# Designing a minibinder against a Bacillaceae acylphosphatase

Our target is an acylphosphatase from Bacillaceae, with this sequence: MKYVRIHVRGRVQGVGFRFFTQQLAMEHHVFGWVRNEDDGSVLIEATADDQDMKNFITQIKQGPSRFAKVQEADVTKLKGDPGFTSFGIKG

Our starting design is this 91-residue minibinder: MKKKKKKKLTPEQEKELEEEAEKILEMLKSGKIDPEEAIKKFRELYEKFGKNSPRLRIIYKSFVQNVENENLSDKQILSLLEDYVKALLEQ

Backbone model:
Amino acid sequence: MKYVRIHVRGRVQGVGFRFFTQQLAMEHHVFGWVRNEDDGSVLIEATADDQDMKNFITQIKQGPSRFAKVQEADVTKLKGDPGFTSFGIKG
Amino acid sequence: MKKKKKKKLTPEQEKELEEEAEKILEMLKSGKIDPEEAIKKFRELYEKFGKNSPRLRIIYKSFVQNVENENLSDKQILSLLEDYVKALLEQ
């Protein structure tokens, strides 16, 4: 199990990013949440098995929608087990 | 046992769906709509086209579920609705 924070910058708000991120998480068995930040970025916290997490991060970096342009995706490995059981949209 | 084949949207109905979704986006970008009116317009779109649009059903039900499951402010609801209407228009 991997637990990460992903801070996504670029044209990522108001472009369907959170919907597609949630769909992608469900497809790859990723649990956690996604949230818009006041500075225009998007923040994700996620847990998944190693391969699912790798695939999820790769697709986030590529941009999950046509209108989204990911310029930066800063991935930080976190310790512990947050106990996520679904993938939600927190805002 | 075979069930009755579901109708799909015609090309004309698809165009109408897209035009009505674009109108919702215009209302959101104008800043002249409150969340209750915006949600009502999106619900009306779902009621009109949802029977014959699996994609609209998936997107609308996801929107409703996330609004019901999270404590979103009015601003966050409008932001989420913009994401979801953009996701609908992506395809």

Every structure and binding effect here is a computed estimate that only experiments could confirm.

## 1. N66K

We begin in the binder's third helix, where N66 hydrogen-bonds to the target's Q22 and packs against its I89. The replacement N66K is predicted to be severely harmful, and the model cannot place the binder with confidence. Lysine may be too long, or its charge unwelcome, where a compact neutral amide fits. We keep the starting design as the parent, our best design so far.

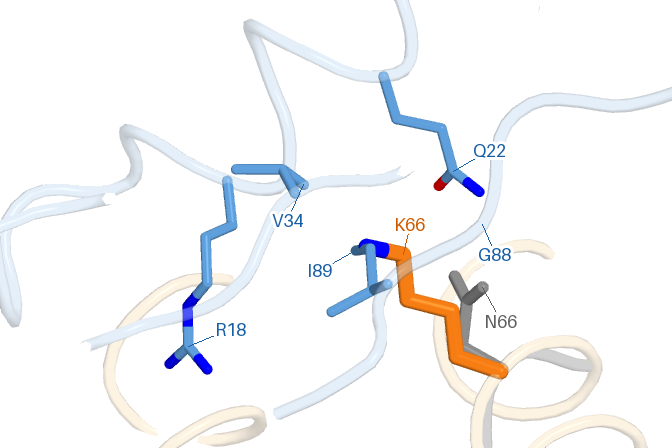
N66K laid onto the parent's pose near the target's Q22 and I89, with the old side chain gray, the new one orange and target residues blue. The close-ups each come from a single predicted structure, whose polar contacts are dashed; the description keeps to bonds found in a majority of the models.

## 2. N66H, D83Y, A87M and E90D

This variant pairs N66H with D83Y, A87M and E90D in the fourth helix. The parent's D83 hydrogen-bonds to the backbone of target residues G14, V15, G16 and R18, and forms a salt bridge with R18. A87 rests against the target's F19 and F20, while E90 touches its F20 and S65 and forms a salt bridge with its R66.

The set is computed to be very unfavorable. No reliable pose emerges; crowding by tyrosine and methionine is plausible, but we cannot separate the replacements.

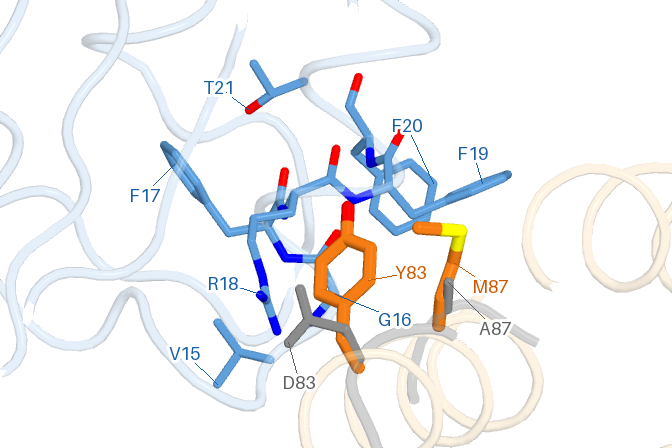
D83Y and A87M laid onto the parent's pose beside target residues V15 to T21.

## 3. N66E

What about N66E, which puts an acid where the binder's amide meets the target's Q22 and I89? The prediction is that it is very harmful, leaving the binding pose uncertain. Since both charges fare badly, I infer that extra length, or charge of either sign, suits this spot poorly.

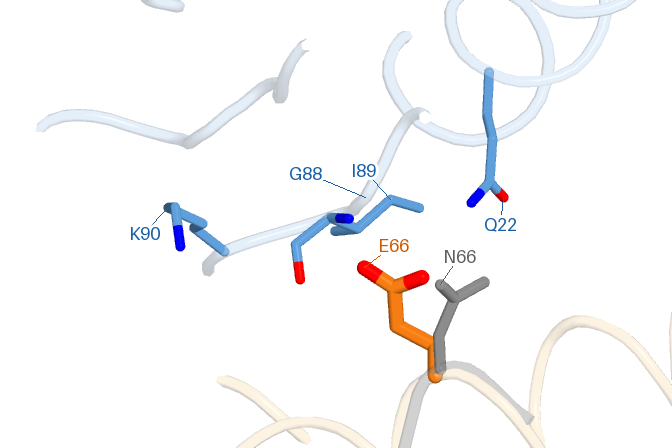
N66E laid onto the parent's pose near the target's Q22, I89 and K90.

## 4. N66Q, L72F, E82D and E90N

Here N66Q and E90N alter the binder's links to target Q22 and R66. With them come L72F, at a loop residue grazing the target's I89, K90 and G91, and E82D, at a helix residue grazing its G14. This combination is computed to be strongly unfavorable. With no trustworthy complex to inspect, we cannot assign blame.

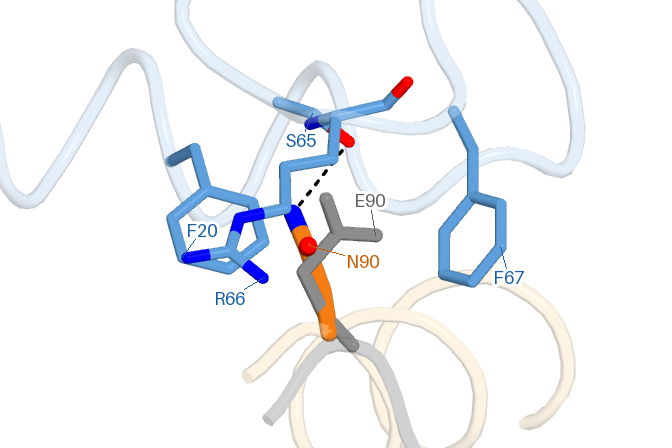
E90N with the target's F20, S65, R66 and F67.

## 5. D83W

Now take D83W alone, at the binder aspartate that meets the target's backbone around G16. It is predicted to do great harm, and no convincing pose is found. Backbone NH groups in such loops often cradle an anion, a role that bulky, uncharged tryptophan cannot fill.

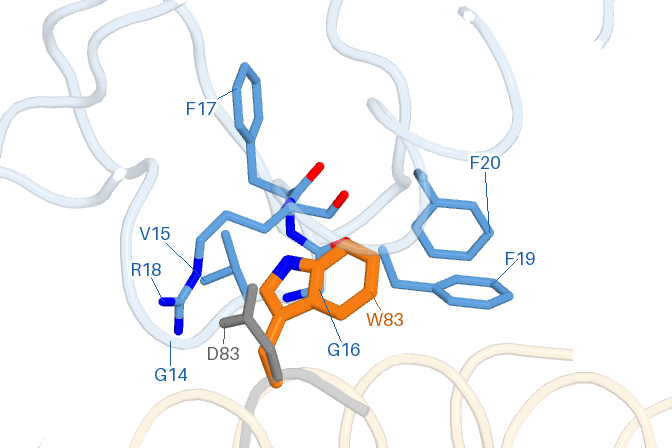
D83W laid onto the parent's pose beside target residues G14 to F20.

## 6. N66S, E82D, D83W and Y84I

Next, N66S, E82D and D83W are joined by Y84I. The binder's Y84 packs against the target's F19 and I89 and hydrogen-bonds to its Q22. The computed effect is highly unfavorable, with no dependable pose. D83W does comparable damage alone, so we learn little about its companions.

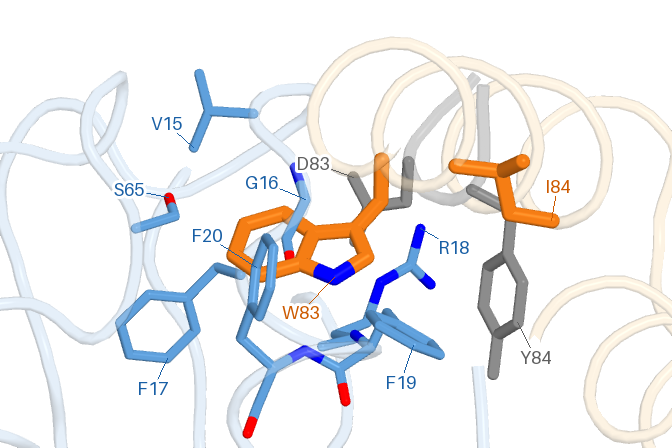
D83W and Y84I laid onto the parent's pose near target residues V15 to F20.

## 7. E70N, E82D, D83M and E90K

E70N changes a binder loop residue that leans on target I89, while E82D, D83M and E90K change acids facing target G14, R18 and R66. Together they are predicted to be very harmful. The pose is unresolved, though giving up both salt bridges and setting a lysine near an arginine could contribute.

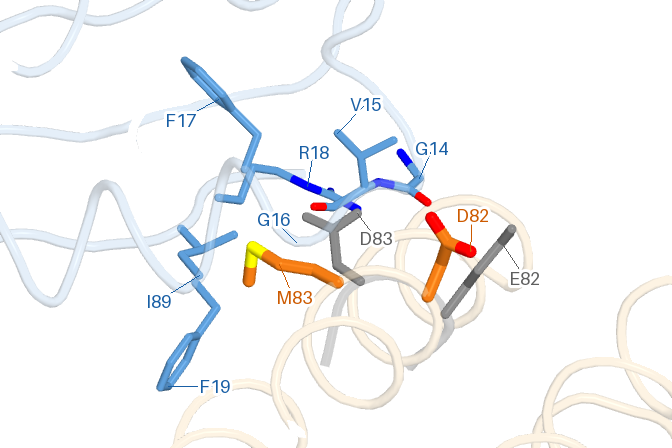
D83M and E82D laid onto the parent's pose beside target residues G14 to F19.

## 8. N66R, L72F, E82N and E90D

Consider N66R, L72F, E82N and E90D, at binder positions that touch the target's Q22, G91, G14 and R66, respectively. This variant is computed to be deeply unfavorable and cannot be positioned reliably. Arginine may share lysine's difficulty at binder position 66, but it isn't tested alone.

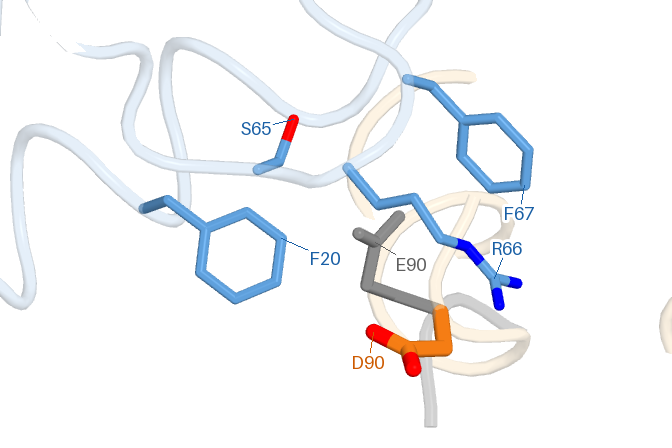
E90D laid onto the parent's pose near the target's F20, S65, R66 and F67.

## 9. D83P

With D83P, we return to the binder's contact with the target's G14 to R18 stretch. Proline is predicted to be severely harmful, leaving no credible pose. Like tryptophan, it presumably fails to replace the carboxylate's hydrogen bonds, and it may also distort the helix.

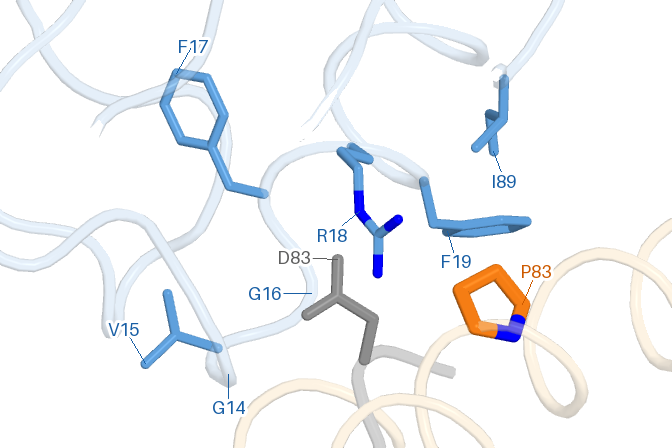
D83P with target residues G14 to F19.

## 10. E70R

E70R reverses the charge of the binder loop residue lying against target I89. The computed result is strongly unfavorable, and the binder's placement becomes uncertain. Repulsion from the target's nearby K90 is conceivable, but the original packing contact doesn't explain so large an effect.

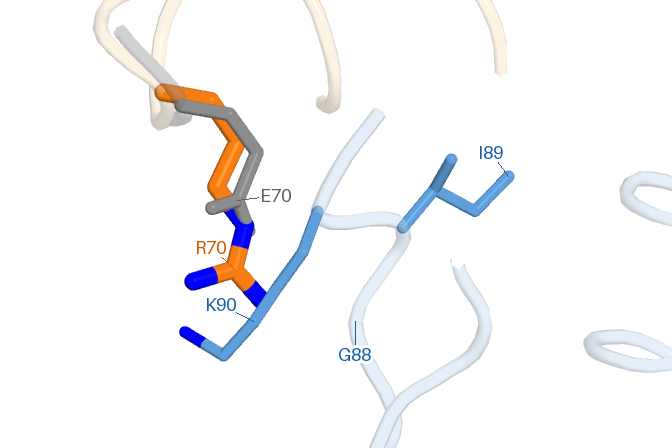
E70R laid onto the parent's pose near the target's G88, I89 and K90.

## 11. D83E

D83E keeps the charge with which the binder meets the target's backbone and R18, adding just one methylene. It is predicted to be very harmful, with no secure pose. So charge alone seems insufficient: the carboxylate probably has to sit at aspartate's exact reach.

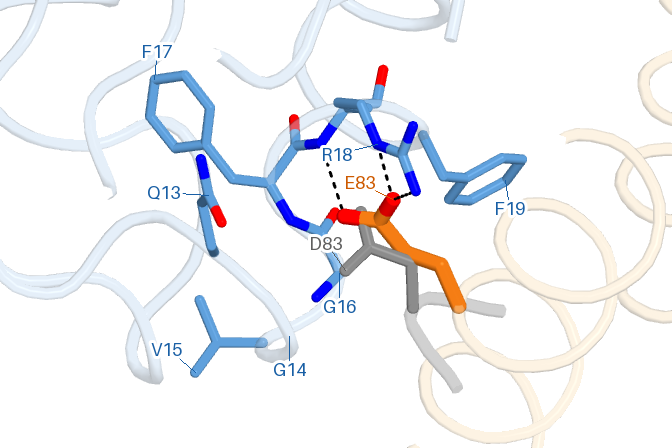
D83E with target residues Q13 to F19.

## 12. D83M

D83M offers the same target backbone around G16 a flexible, nonpolar chain in place of the binder's acid. It is computed to be highly unfavorable, again without a reliable complex. All the single replacements here fit one reading: this site wants a short anion.

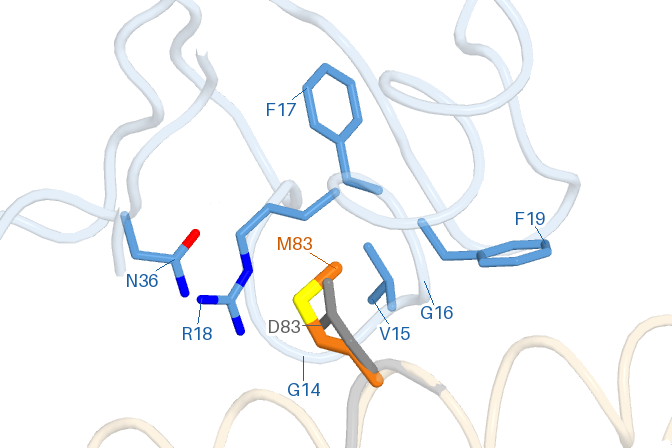
D83M laid onto the parent's pose near target residues G14 to F19 and N36.

## 13. S62D

Back in the third helix, S62D replaces a binder serine that hydrogen-bonds to target Q22. Our prediction is a strongly harmful change, and the pose is left in doubt. Perhaps a charge is costly to bury beside the target's F19, where a small hydroxyl fits.

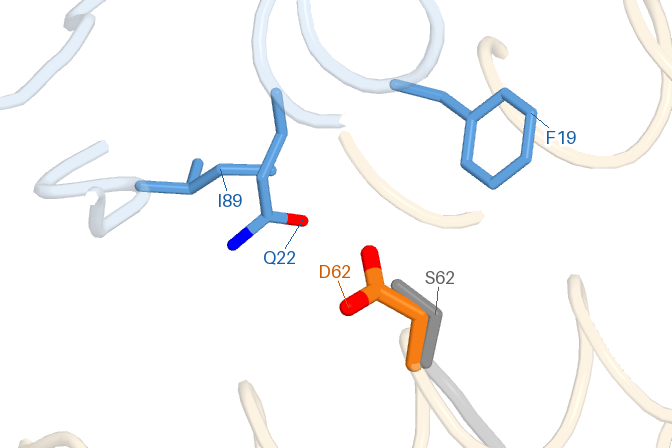
S62D laid onto the parent's pose near the target's F19, Q22 and I89.

## 14. Q65E, L72Y, K86G and E90A

This variant combines Q65E, L72Y, K86G and E90A. In the parent, Q65 has no steady target contact, L72 skims the target's C-terminus, K86 packs against target V15, and E90 pairs with target R66. The set is computed to be favorable, and it becomes our new parent.

The binder's Y72 now hydrogen-bonds to the backbone of target I89 and packs against target G91, as do the binder's Q76 and L80. A90 gives up the salt bridge and nestles against the target's F20 and F67. G86 only brushes the target's G14 to G16, and E65 still makes no steady contact. Meanwhile, the binder's N66 and E70 lose their earlier contacts.

Smaller side chains may let the fourth helix settle while tyrosine holds the target's tail, but no single replacement can claim the gain.

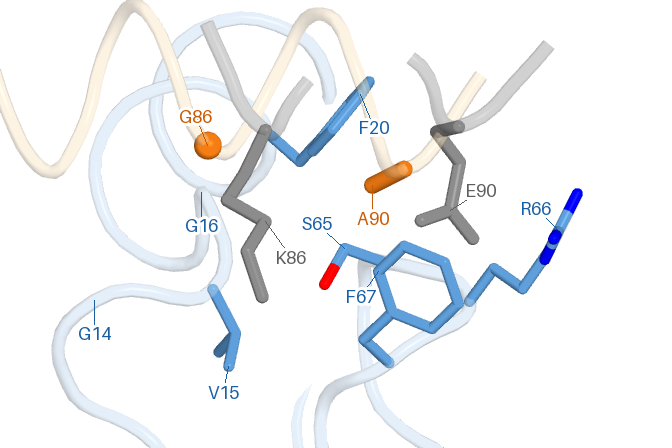
E90A and K86G with the target's G14, V15, G16, F20, R66 and F67.

## 15. L25Q

L25Q takes us to the binder's first helix, where leucine has no lasting contact with the target. It is predicted to be helpful, so we carry it forward. The glutamine barely reaches target G14, but the binder's E82 now packs against that glycine. I suspect an indirect benefit from a small adjustment at the interface's edge.

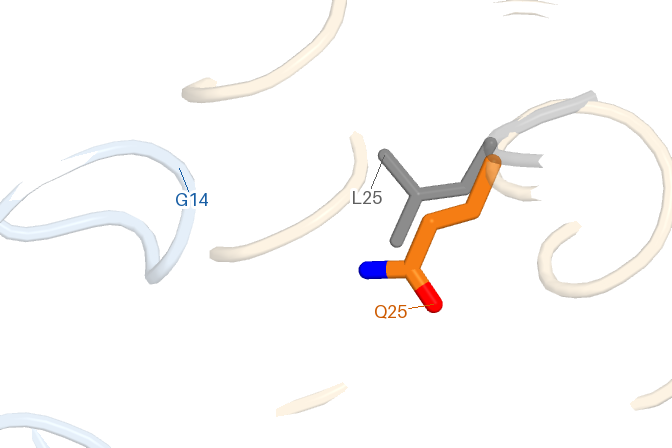
L25Q with the target's G14.

## 16. R55M

R55M changes a residue in the binder's third helix that also lacks a steady target contact. The computation finds it favorable, and this variant becomes the parent. Methionine lightly touches target F19, while the binder's D83 loses its salt bridge to target R18. A nonpolar neighbor may suit the phenylalanine, though so faint a contact is an incomplete explanation.

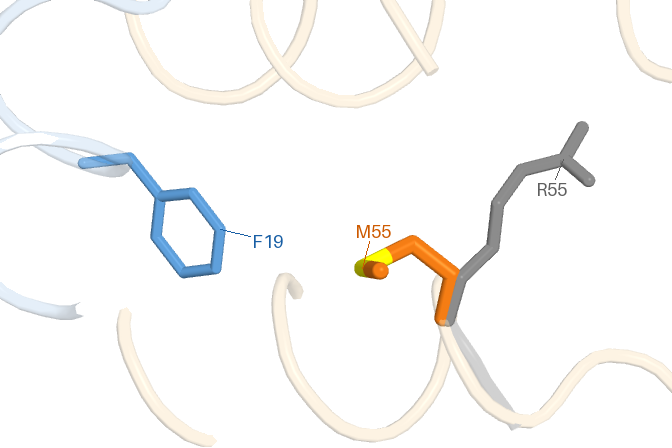
R55M with the target's F19.

## 17. E82D

E82D, now on its own, shortens the binder glutamate that packs against target G14. It is predicted to be harmful, and the parent stays.

Aspartate only grazes G14. Farther away, the binder's L80 gains packing on target I89, but N66 loses the hydrogen bond it makes to that residue's backbone in the current parent, and Y72 and Q76 stop packing on target G91. Shorter reach, or aspartate's weaker helix preference, may shift the whole binder.

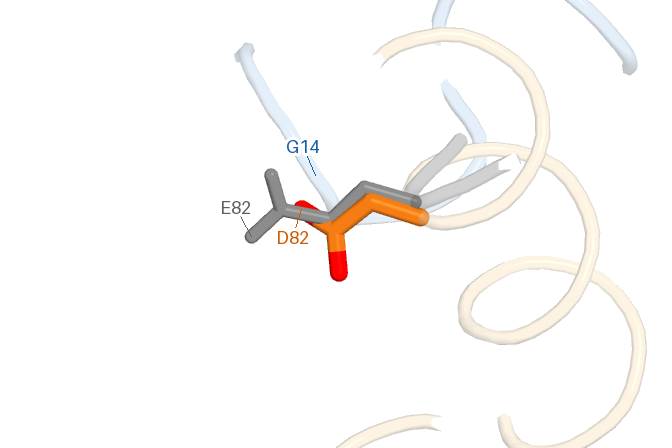
E82D with the target's G14.

## 18. I58Y, S62Q, L80V and A87F

Here we make I58Y, S62Q, L80V and A87F. The parent's I58, S62 and A87 all pack against target F19; S62 also bonds to target Q22, A87 touches target F20, and L80 meets target G91. This set is computed to be very unfavorable.

Y58 gains a hydrogen bond to target Q23, and D83 recovers its salt bridge. But Q62 loses target Q22, F87 trades target F20 for G16, and V80 is left with glancing contacts. The binder also loses hydrogen bonds to the target's I89 and R66. Added bulk around F19 may pry the partners apart, though no replacement is isolated.

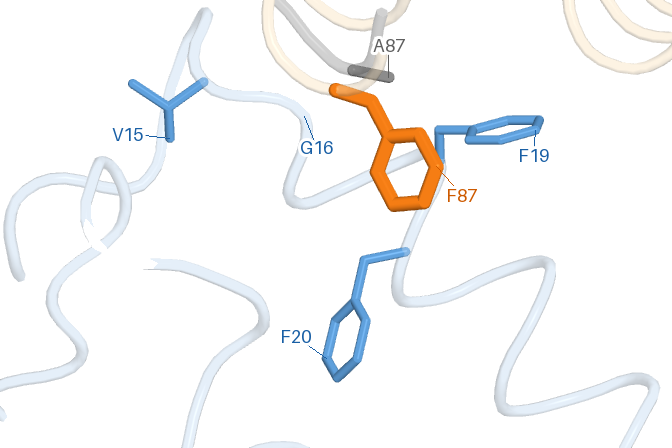
A87F with the target's V15, G16, F19 and F20.

## 19. Q25I, I59F, K75R and L89R

Now we try Q25I, I59F, K75R and L89R. The binder's Q25 and K75 just brush target G14 and D38, respectively; I59 packs against target F19, and the backbone of L89 hydrogen-bonds to target R66. Severe harm is predicted, and no believable pose remains. Crowding at F19 or repulsion between arginines could be responsible, but we cannot tell.

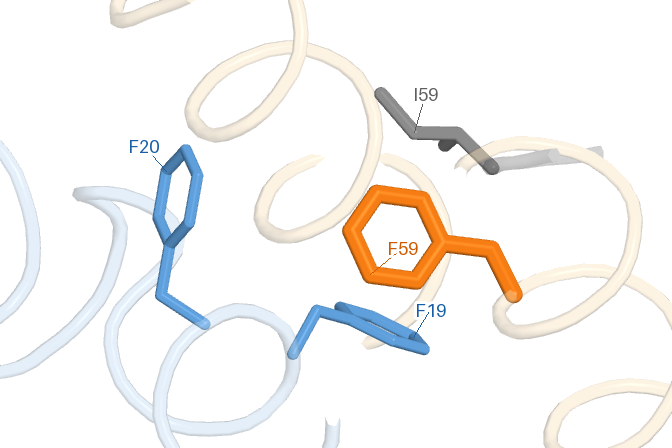
I59F with the target's F19 and F20.

## What this target wants

Our best design is variant 16, which carries L25Q, R55M, Q65E, L72Y, K86G and E90A. It has a confidently modelled interface and is computed to be far more favorable than the start.

Its sequence is: MKKKKKKKLTPEQEKELEEEAEKIQEMLKSGKIDPEEAIKKFRELYEKFGKNSPMLRIIYKSFVENVENENYSDKQILSLLEDYVGALLAQ

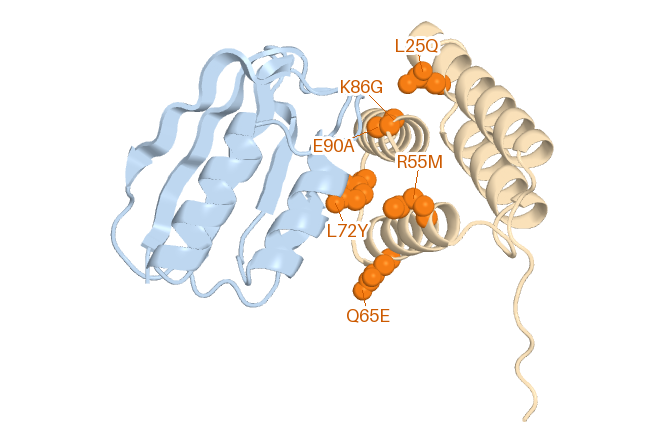
The final complex, with the target pale blue, the binder pale orange and side chains that differ from the start as orange spheres.

Above all, the predictions favor aspartate at binder position 83, hydrogen-bonded to the backbone of target G16 to F19. That fit appears to matter more than the salt bridge. Nearby, the binder's S79 bonds to target R18 and N36, and glutamate is preferred to aspartate at binder position 82.

Around the target's F19 and F20, the favored binder supplies nonpolar packing from I58, I59 and Y84, small alanines at 87 and 90, and a serine at 62 that bonds to target Q22. Its N66 and Y72 hydrogen-bond to the backbone of target I89, and its C-terminal backbone engages target R66. Q25 and M55 help from the margins, while E65, Y72, G86 and A90 are supported only as a group.

The predictions argue against replacing the binder's D83, putting charge at its positions 62 or 66, or placing arginine at 70. More tentatively, they discourage extra bulk around the target's F19.